Side-chain substitutions in a minibinder against a DUF2017 domain-containing protein

The target was a DUF2017 domain-containing protein from Micrococcales.

Target sequence: MAVLSELFASDHARALAHATALDGGSDPQDAPRLELTGISPLDLEVLGEIACDVVHFGTGDLECQEVDLDYDNLVELPPFLVEVLLELATHEDPDAISEVAERWAASEELATTPENALSVLTDILALVKVADREDLSLYLWTEPLT

Starting binder sequence: MSEEEELKKEIEFRKLKFKYKILRAMYRAVKKLLKDSKDPEDIEEYEALIKFLRRQIKKTWNKMEELAQ

The two are predicted to dock like this:
């Protein structure tokens, strides 16, 4: 059974406070967010690679980065990753999203159904559009053990 | 769960976290080597290593999730 993760839109001034509130069970600031299960930072990076290929976006830095070296359960999605996901989200050909979902589902690391991958991808893309509209970055928080 | 069992889980989680960070660092380094490589033998070797590292990274992450439950 997968642990809870949360993808949320924020900025560097508020993201750590949001994650810290989640750690402590406090109510975080109202921010656009999406609960995820079974999705690691690596899975998002692979998604970005597939998206780049499908929409012919080029190459760039797709690796999620720790926000604070002393805070292990929060990473930031790099701008290039967010940009390619936004291109996918606004793509005129709806078959592009389905193709990305099928290939992502088939990755050895994720290994899920295309239908589940499409559902998760659709939710991620909706959040990406919100983040773009509000000029925010995206972060992934993962529930800590302690 | 006893205090002894909680401590054992905490120690195991920290070992996995350390392994995870090392695997991520290796993965980044090999991806950079692949981007800079022109030799077909080196490219093939680096691609195989990337595939191995992806499997290990996700396996390690999954183990950390199991302990967090």

All structures and effects on binding described here were computed predictions, not measurements.

For the first mutant, K21I+K51H, the predicted strength of binding shrank relative to the starting design, which remained the baseline. K21, in the binder's first helix, had formed a salt bridge with target D72, whereas K51, in the second helix, had no lasting contact. The mutant could not be placed reliably on the target. Isoleucine cannot pair with a carboxylate, which offered a plausible explanation, but the two substitutions were not tested separately.

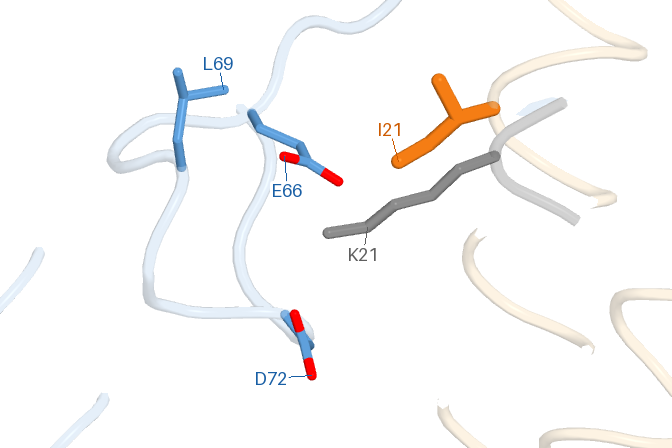
Binder K21I near target E66, L69 and D72, with the old side chain in gray, the new one in orange and target residues in blue. Dashes in these pictures mark polar contacts in a single prediction; a bond that most other predictions lack is treated as absent in the text.

The next mutant carried Y27N+R54F, and the computed verdict was strongly destabilizing for binding. Binder Y27 and R54, one from each helix, had both rested against target L42, and R54 had also touched target E109 and formed a salt bridge with E49. No dependable binding pose emerged. Losing an aromatic ring at one position and a positive charge at the other probably disrupted this shared patch, and the pair was dropped.

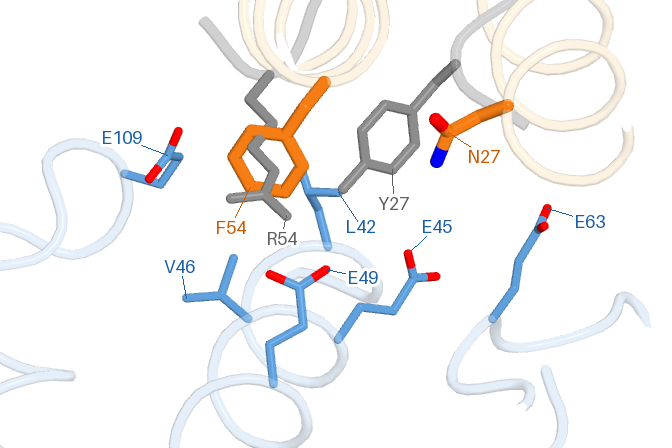
Binder Y27N+R54F with target L42, E45, V46, E49, E63 and E109.

The predicted effect of Y27T on binding, judged against the baseline, was a reduction. The modelled complex became uncertain, and the mutant was set aside. This single substitution showed that position 27 mattered in its own right. Threonine was probably too short to cover target L42 as the ring had, and its branched side chain is also poorly suited to a helix.

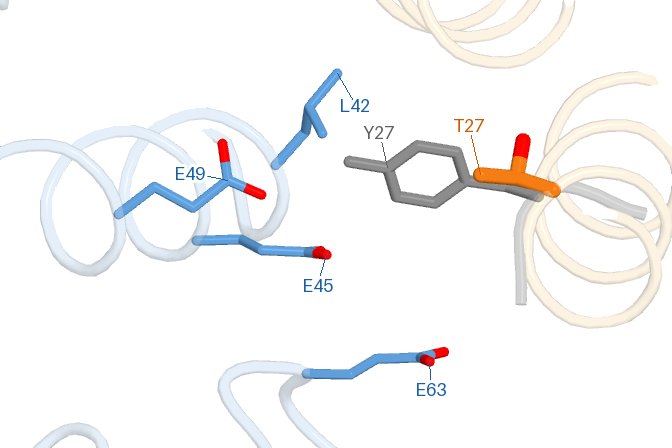
Binder Y27T with target L42, E45, E49 and E63.

For W61F, the model indicated essentially unaltered binding. In the second helix, tryptophan had lain across target G38, I39, S40 and P41. Phenylalanine kept S40 and P41 and exchanged the others for target V3 and T142. A smaller aromatic ring apparently served this surface about as well, but without an advantage it was not adopted.

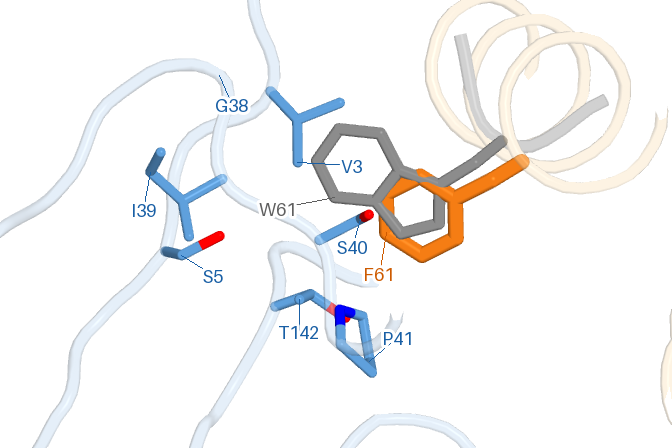
Binder W61F with target V3, G38, I39, S40, P41 and T142.

R54Q+A68V was, in short, expected to bind worse. Binder A68, near the end of the second helix, had touched target L145, but the mutant's placement was too doubtful to show what valine did there. Glutamine, although polar, could not reproduce the salt bridge from binder R54 to target E49. Either the missing charge or the added bulk could have been responsible, and neither substitution was kept.

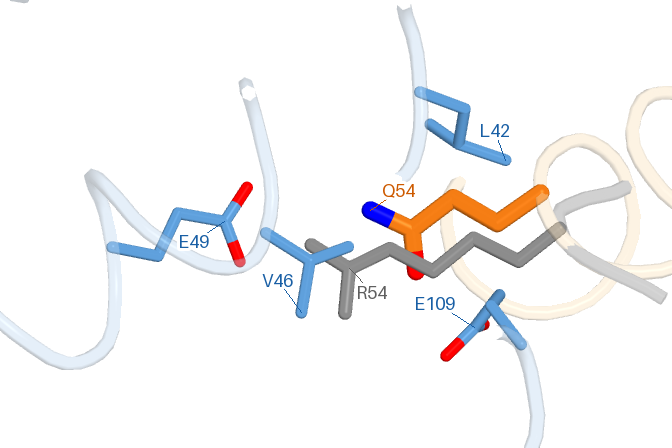
Binder R54Q with target L42, V46, E49 and E109.

The L67I mutant was predicted to bind much as the baseline did. Leucine at this position, late in the second helix, only grazed target L145, and isoleucine did the same. Exchanging hydrophobic isomers at so marginal a contact seemed to matter little, and L67 stayed.

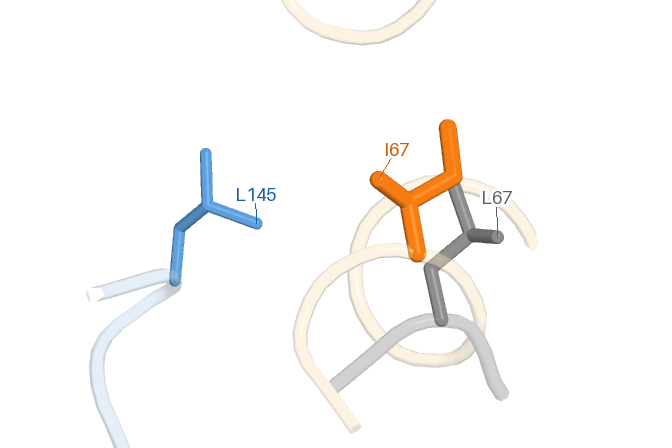
Binder L67I beside target L145.

For Y27I+Q69F, the computed strength of binding fell sharply, and the baseline stood. Binder Q69, the terminal residue, had touched target M1 and hydrogen-bonded to its backbone, a bond that a phenylalanine side chain cannot make. The tyrosine ring over target L42 was removed as well. The result agreed with the earlier losses at position 27, but without a trustworthy pose or separate mutants, the share of each substitution remained unknown.

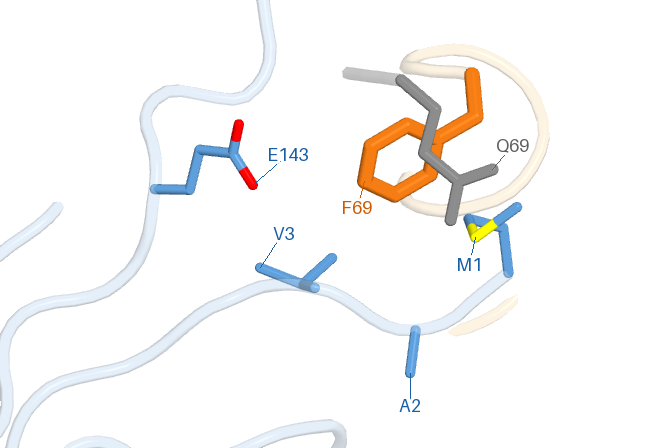
Binder Q69F with target M1, A2, V3 and E143.

The following mutant, E65D, was judged neutral for predicted binding. Glutamate in the second helix had leaned against target V3. The shorter aspartate preserved both that contact and the negative charge, and it added a hydrogen bond to the V3 backbone. A new hydrogen bond need not bring a net gain, since it often replaces one to water. E65 was retained.

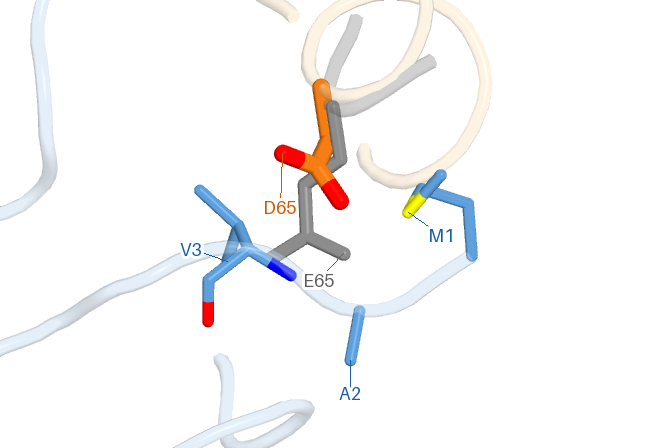
Binder E65D with target M1, A2 and V3.

Judged against the baseline, the modelled effect of F13R on binding was an improvement. Phenylalanine in the first helix had packed against target L145, which arginine only brushed. Elsewhere, binder R24 settled against target E63 and binder Y27 gained a hydrogen bond to target E49, while binder K21 lost its salt bridge to target D72. The local contact did not explain the gain, although extra positive charge may have suited this acidic target. The F13R mutant became the baseline.

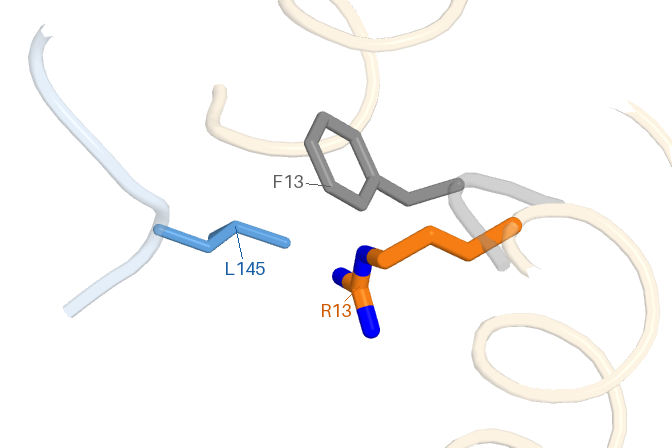
Binder F13R beside target L145.

For K58Y, the model returned severely impaired binding. From the second helix, lysine had touched target S40 and E109, formed a salt bridge with D43 and donated a hydrogen bond to the E109 backbone. The mutant had no well-defined position on the target. A rigid, neutral ring was presumably a poor replacement for a flexible cation among these oxygen atoms, and K58 was kept.

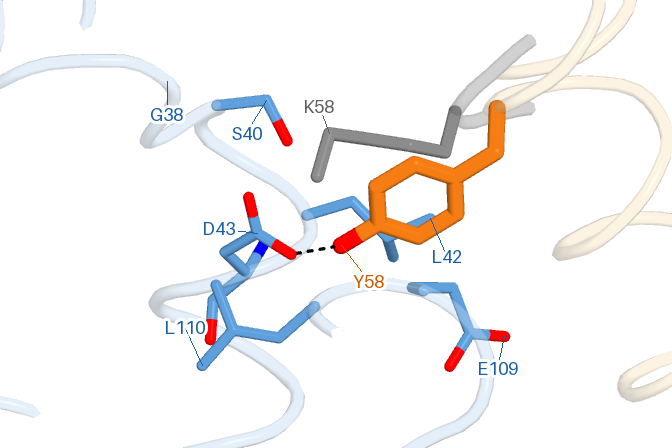
Binder K58Y with target S40, L42, D43 and E109.

Put briefly, the prediction for K31Y was much worse binding. In the baseline, this first-helix lysine made only glancing contact with target E49, and the mutant gave no reliable complex, so the contacts did not account for the size of the loss. K31 had paired with target E63 in the starting design, which suggested that its charge was useful near these glutamates. The substitution was discarded.

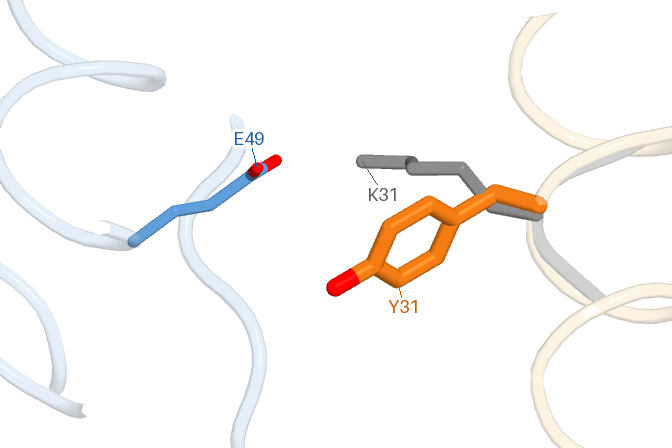
Binder K31Y near target E49, with the mutant laid onto the earlier design's pose.

The K19Y+K35R mutant was predicted to bind far better. Neither of these first-helix lysines had held a persistent contact, and Y19 made none either. R35, however, lay against target G60 and D61, hydrogen-bonded to the G60 backbone and formed a salt bridge with E63. Arginine's broad guanidinium group can engage several acceptors at once, making it an attractive explanation, although a contribution from Y19 could not be excluded.

The binder also shifted on the target. Its K21 regained the salt bridge to target D72, its R24 traded target E63 for a hydrogen bond to the C64 backbone, and its Y27 gave up the hydrogen bond to target E49 and packed against E63. Both substitutions entered the baseline.

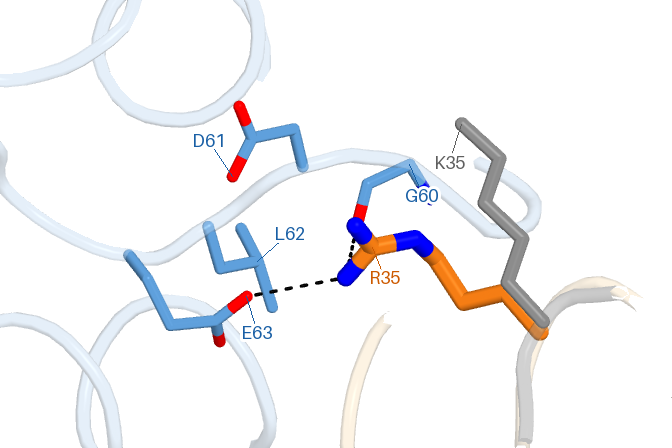
Binder K35R with target G60, D61, L62 and E63, with the old binder laid onto the new pose.

For R24K+R54Q, the expected strength of binding dropped steeply. R24, in the first helix, had combined its bond to the target C64 backbone with a salt bridge to E45, while binder R54 still engaged target L42 and E49. The mutant's pose was unresolved. Lysine kept the charge at position 24 but offered less reach and hydrogen bonding, and glutamine again removed the charge at 54. Either or both may have contributed, and the pair was not carried forward.

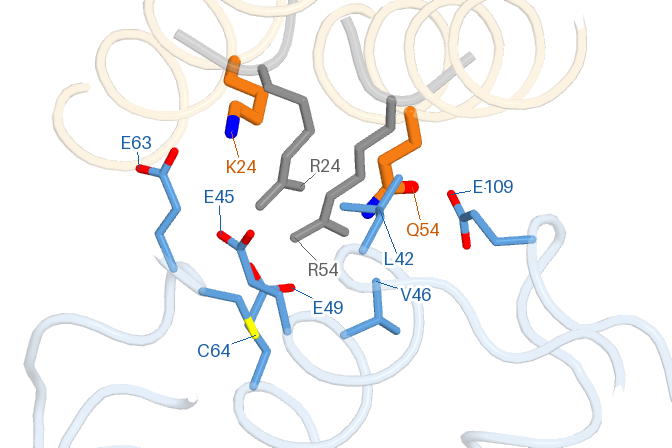
Binder R24K+R54Q with target L42, E45, E49, E63 and C64.

The next mutant combined R24Y+K58F and was computed to destabilize binding. Binder Y24 touched target P41 and hydrogen-bonded to the L42 backbone, in place of arginine's links to E45 and C64. Binder F58 lay against target E108 and E109 but lacked lysine's hydrogen bond to the E109 backbone. Binder K17 and Y20 gained contact with target L145, while binder R13, Y27 and R28 lost interactions. The new aromatic packing apparently did not repay the loss of positive charges facing an acidic surface, so the baseline was unchanged.

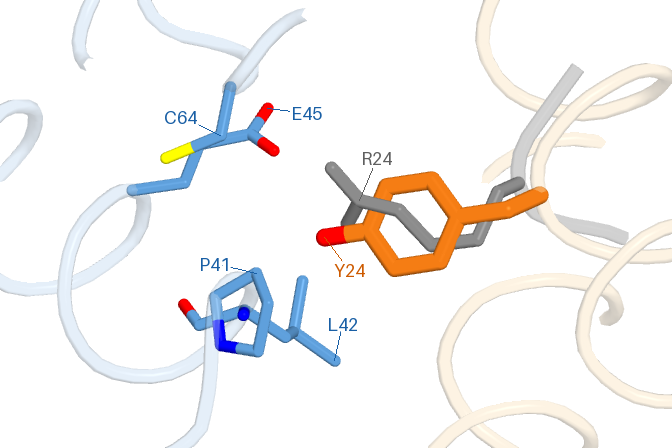
Binder R24Y with target P41, L42, E45 and C64.

The effect of M64L, compared with the baseline, was an improvement in predicted binding. Methionine in the second helix had pressed against target L145, whereas leucine only skimmed P144 and L145. Binder K17 and Y20 now packed against L145, and K17 hydrogen-bonded to its backbone. Packing between binder A68 and target L145 was lost, as was that between binder R13 and target T146. Leucine, shorter and favorable in helices, may have let the end of the target chain settle against the binder's first helix. M64L joined the baseline.

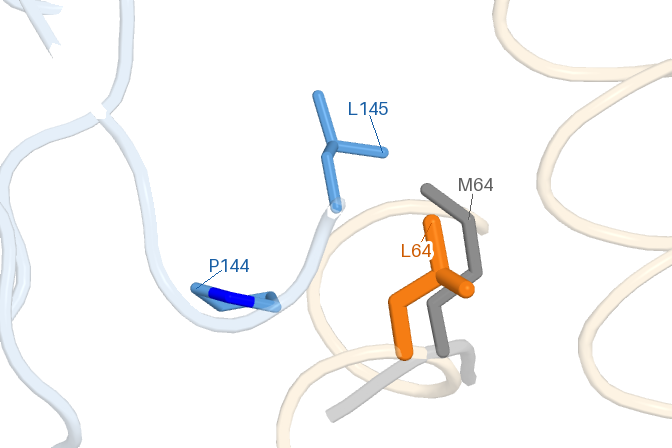
Binder M64L with target P144 and L145.

For K17Y, the model reported impaired binding. Tyrosine in the first helix still touched target D72 and L145 and also reached T146, but lysine's salt bridge to D72 and hydrogen bond to the L145 backbone were gone. Binder Y20, K21 and W61 lost some packing, while K58, L64 and E65 gained contacts. The site appeared to depend on lysine's polar interactions more than on bulk, and K17 stayed.

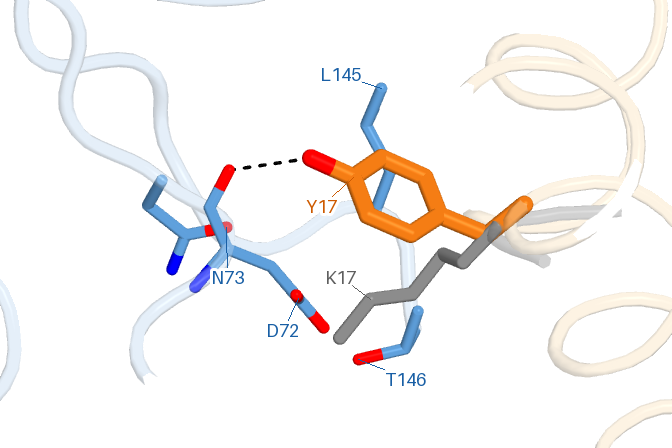
Binder K17Y with target D72, N73, L145 and T146.

For R55Q, the expectation was simply little or no change in binding. Arginine in the second helix had formed a salt bridge with target E108, and glutamine found no regular partner. That bridge evidently contributed little, as is common for ion pairs exposed to water. The baseline kept R55.

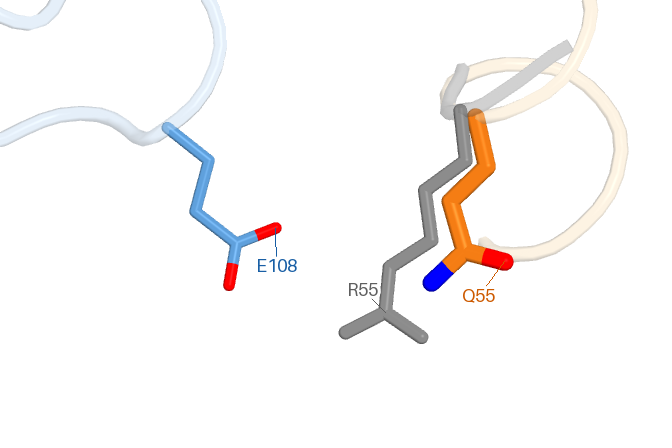
Binder R55Q beside target E108.

With R13H, the modelled interface bound about as well as before. Arginine's hydrogen bond to the backbone of target T146 gave way to one from histidine to the backbone of target P144. Binder K58 gained packing against target E109, while binder K17 lost its bond to target L145 and binder K21 its packing against target D72. Either polar side chain seemed able to serve here, and R13 was retained.

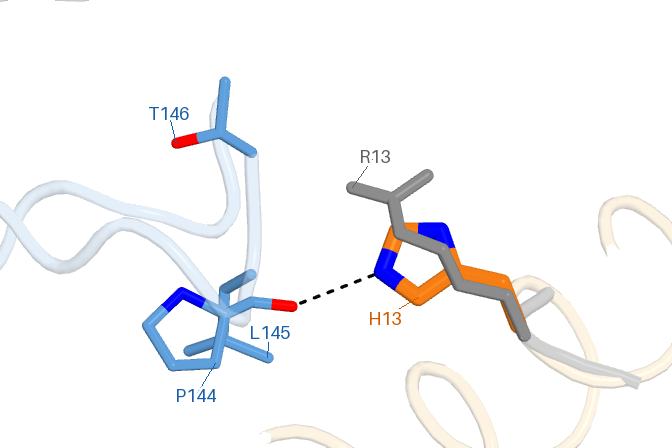
Binder R13H with target P144, L145 and T146.

The best design overall carried F13R+K19Y+K35R+M64L. It was predicted to bind far better than the starting design, through a confidently modelled interface.

Final binder sequence: MSEEEELKKEIERRKLKFYYKILRAMYRAVKKLLRDSKDPEDIEEYEALIKFLRRQIKKTWNKLEELAQ

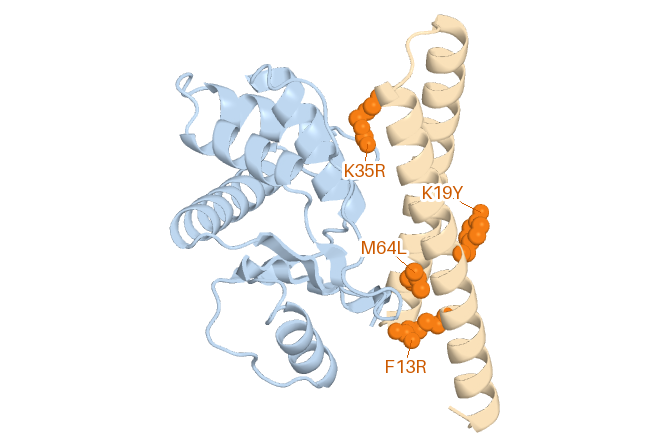
The whole final complex, with the target in pale blue, the binder in pale orange and the side chains that differ from the start as orange spheres.

Taken together, the predictions favored a binder that met this acidic target with long, positively charged side chains. In the first helix, these were K17 and K21 facing target D72, R24 facing target E45, and R28, K31 and R35 around target E63, with several also bonding to exposed target backbone. In the second helix, they were R54 facing target E49 and K58 at the backbone of target E109. The evidence was most direct for K17, K31 and K58, which were substituted alone. Hydrophobic packing came from binder Y27 and I57 on target L42, binder Y20 on target L145, and an aromatic ring at binder position 61 over target S40 and P41. Near the end of the target chain, the predictions preferred leucine to methionine at binder position 64 and arginine to phenylalanine at 13, where histidine later did about as well.

The predictions disfavored replacing Y27 with a smaller residue or trading the main interfacial lysines and arginines for aromatic or other neutral ones, even when new packing resulted. They tolerated conservative substitutions at binder positions 61, 65 and 67, and the loss of charge at 55.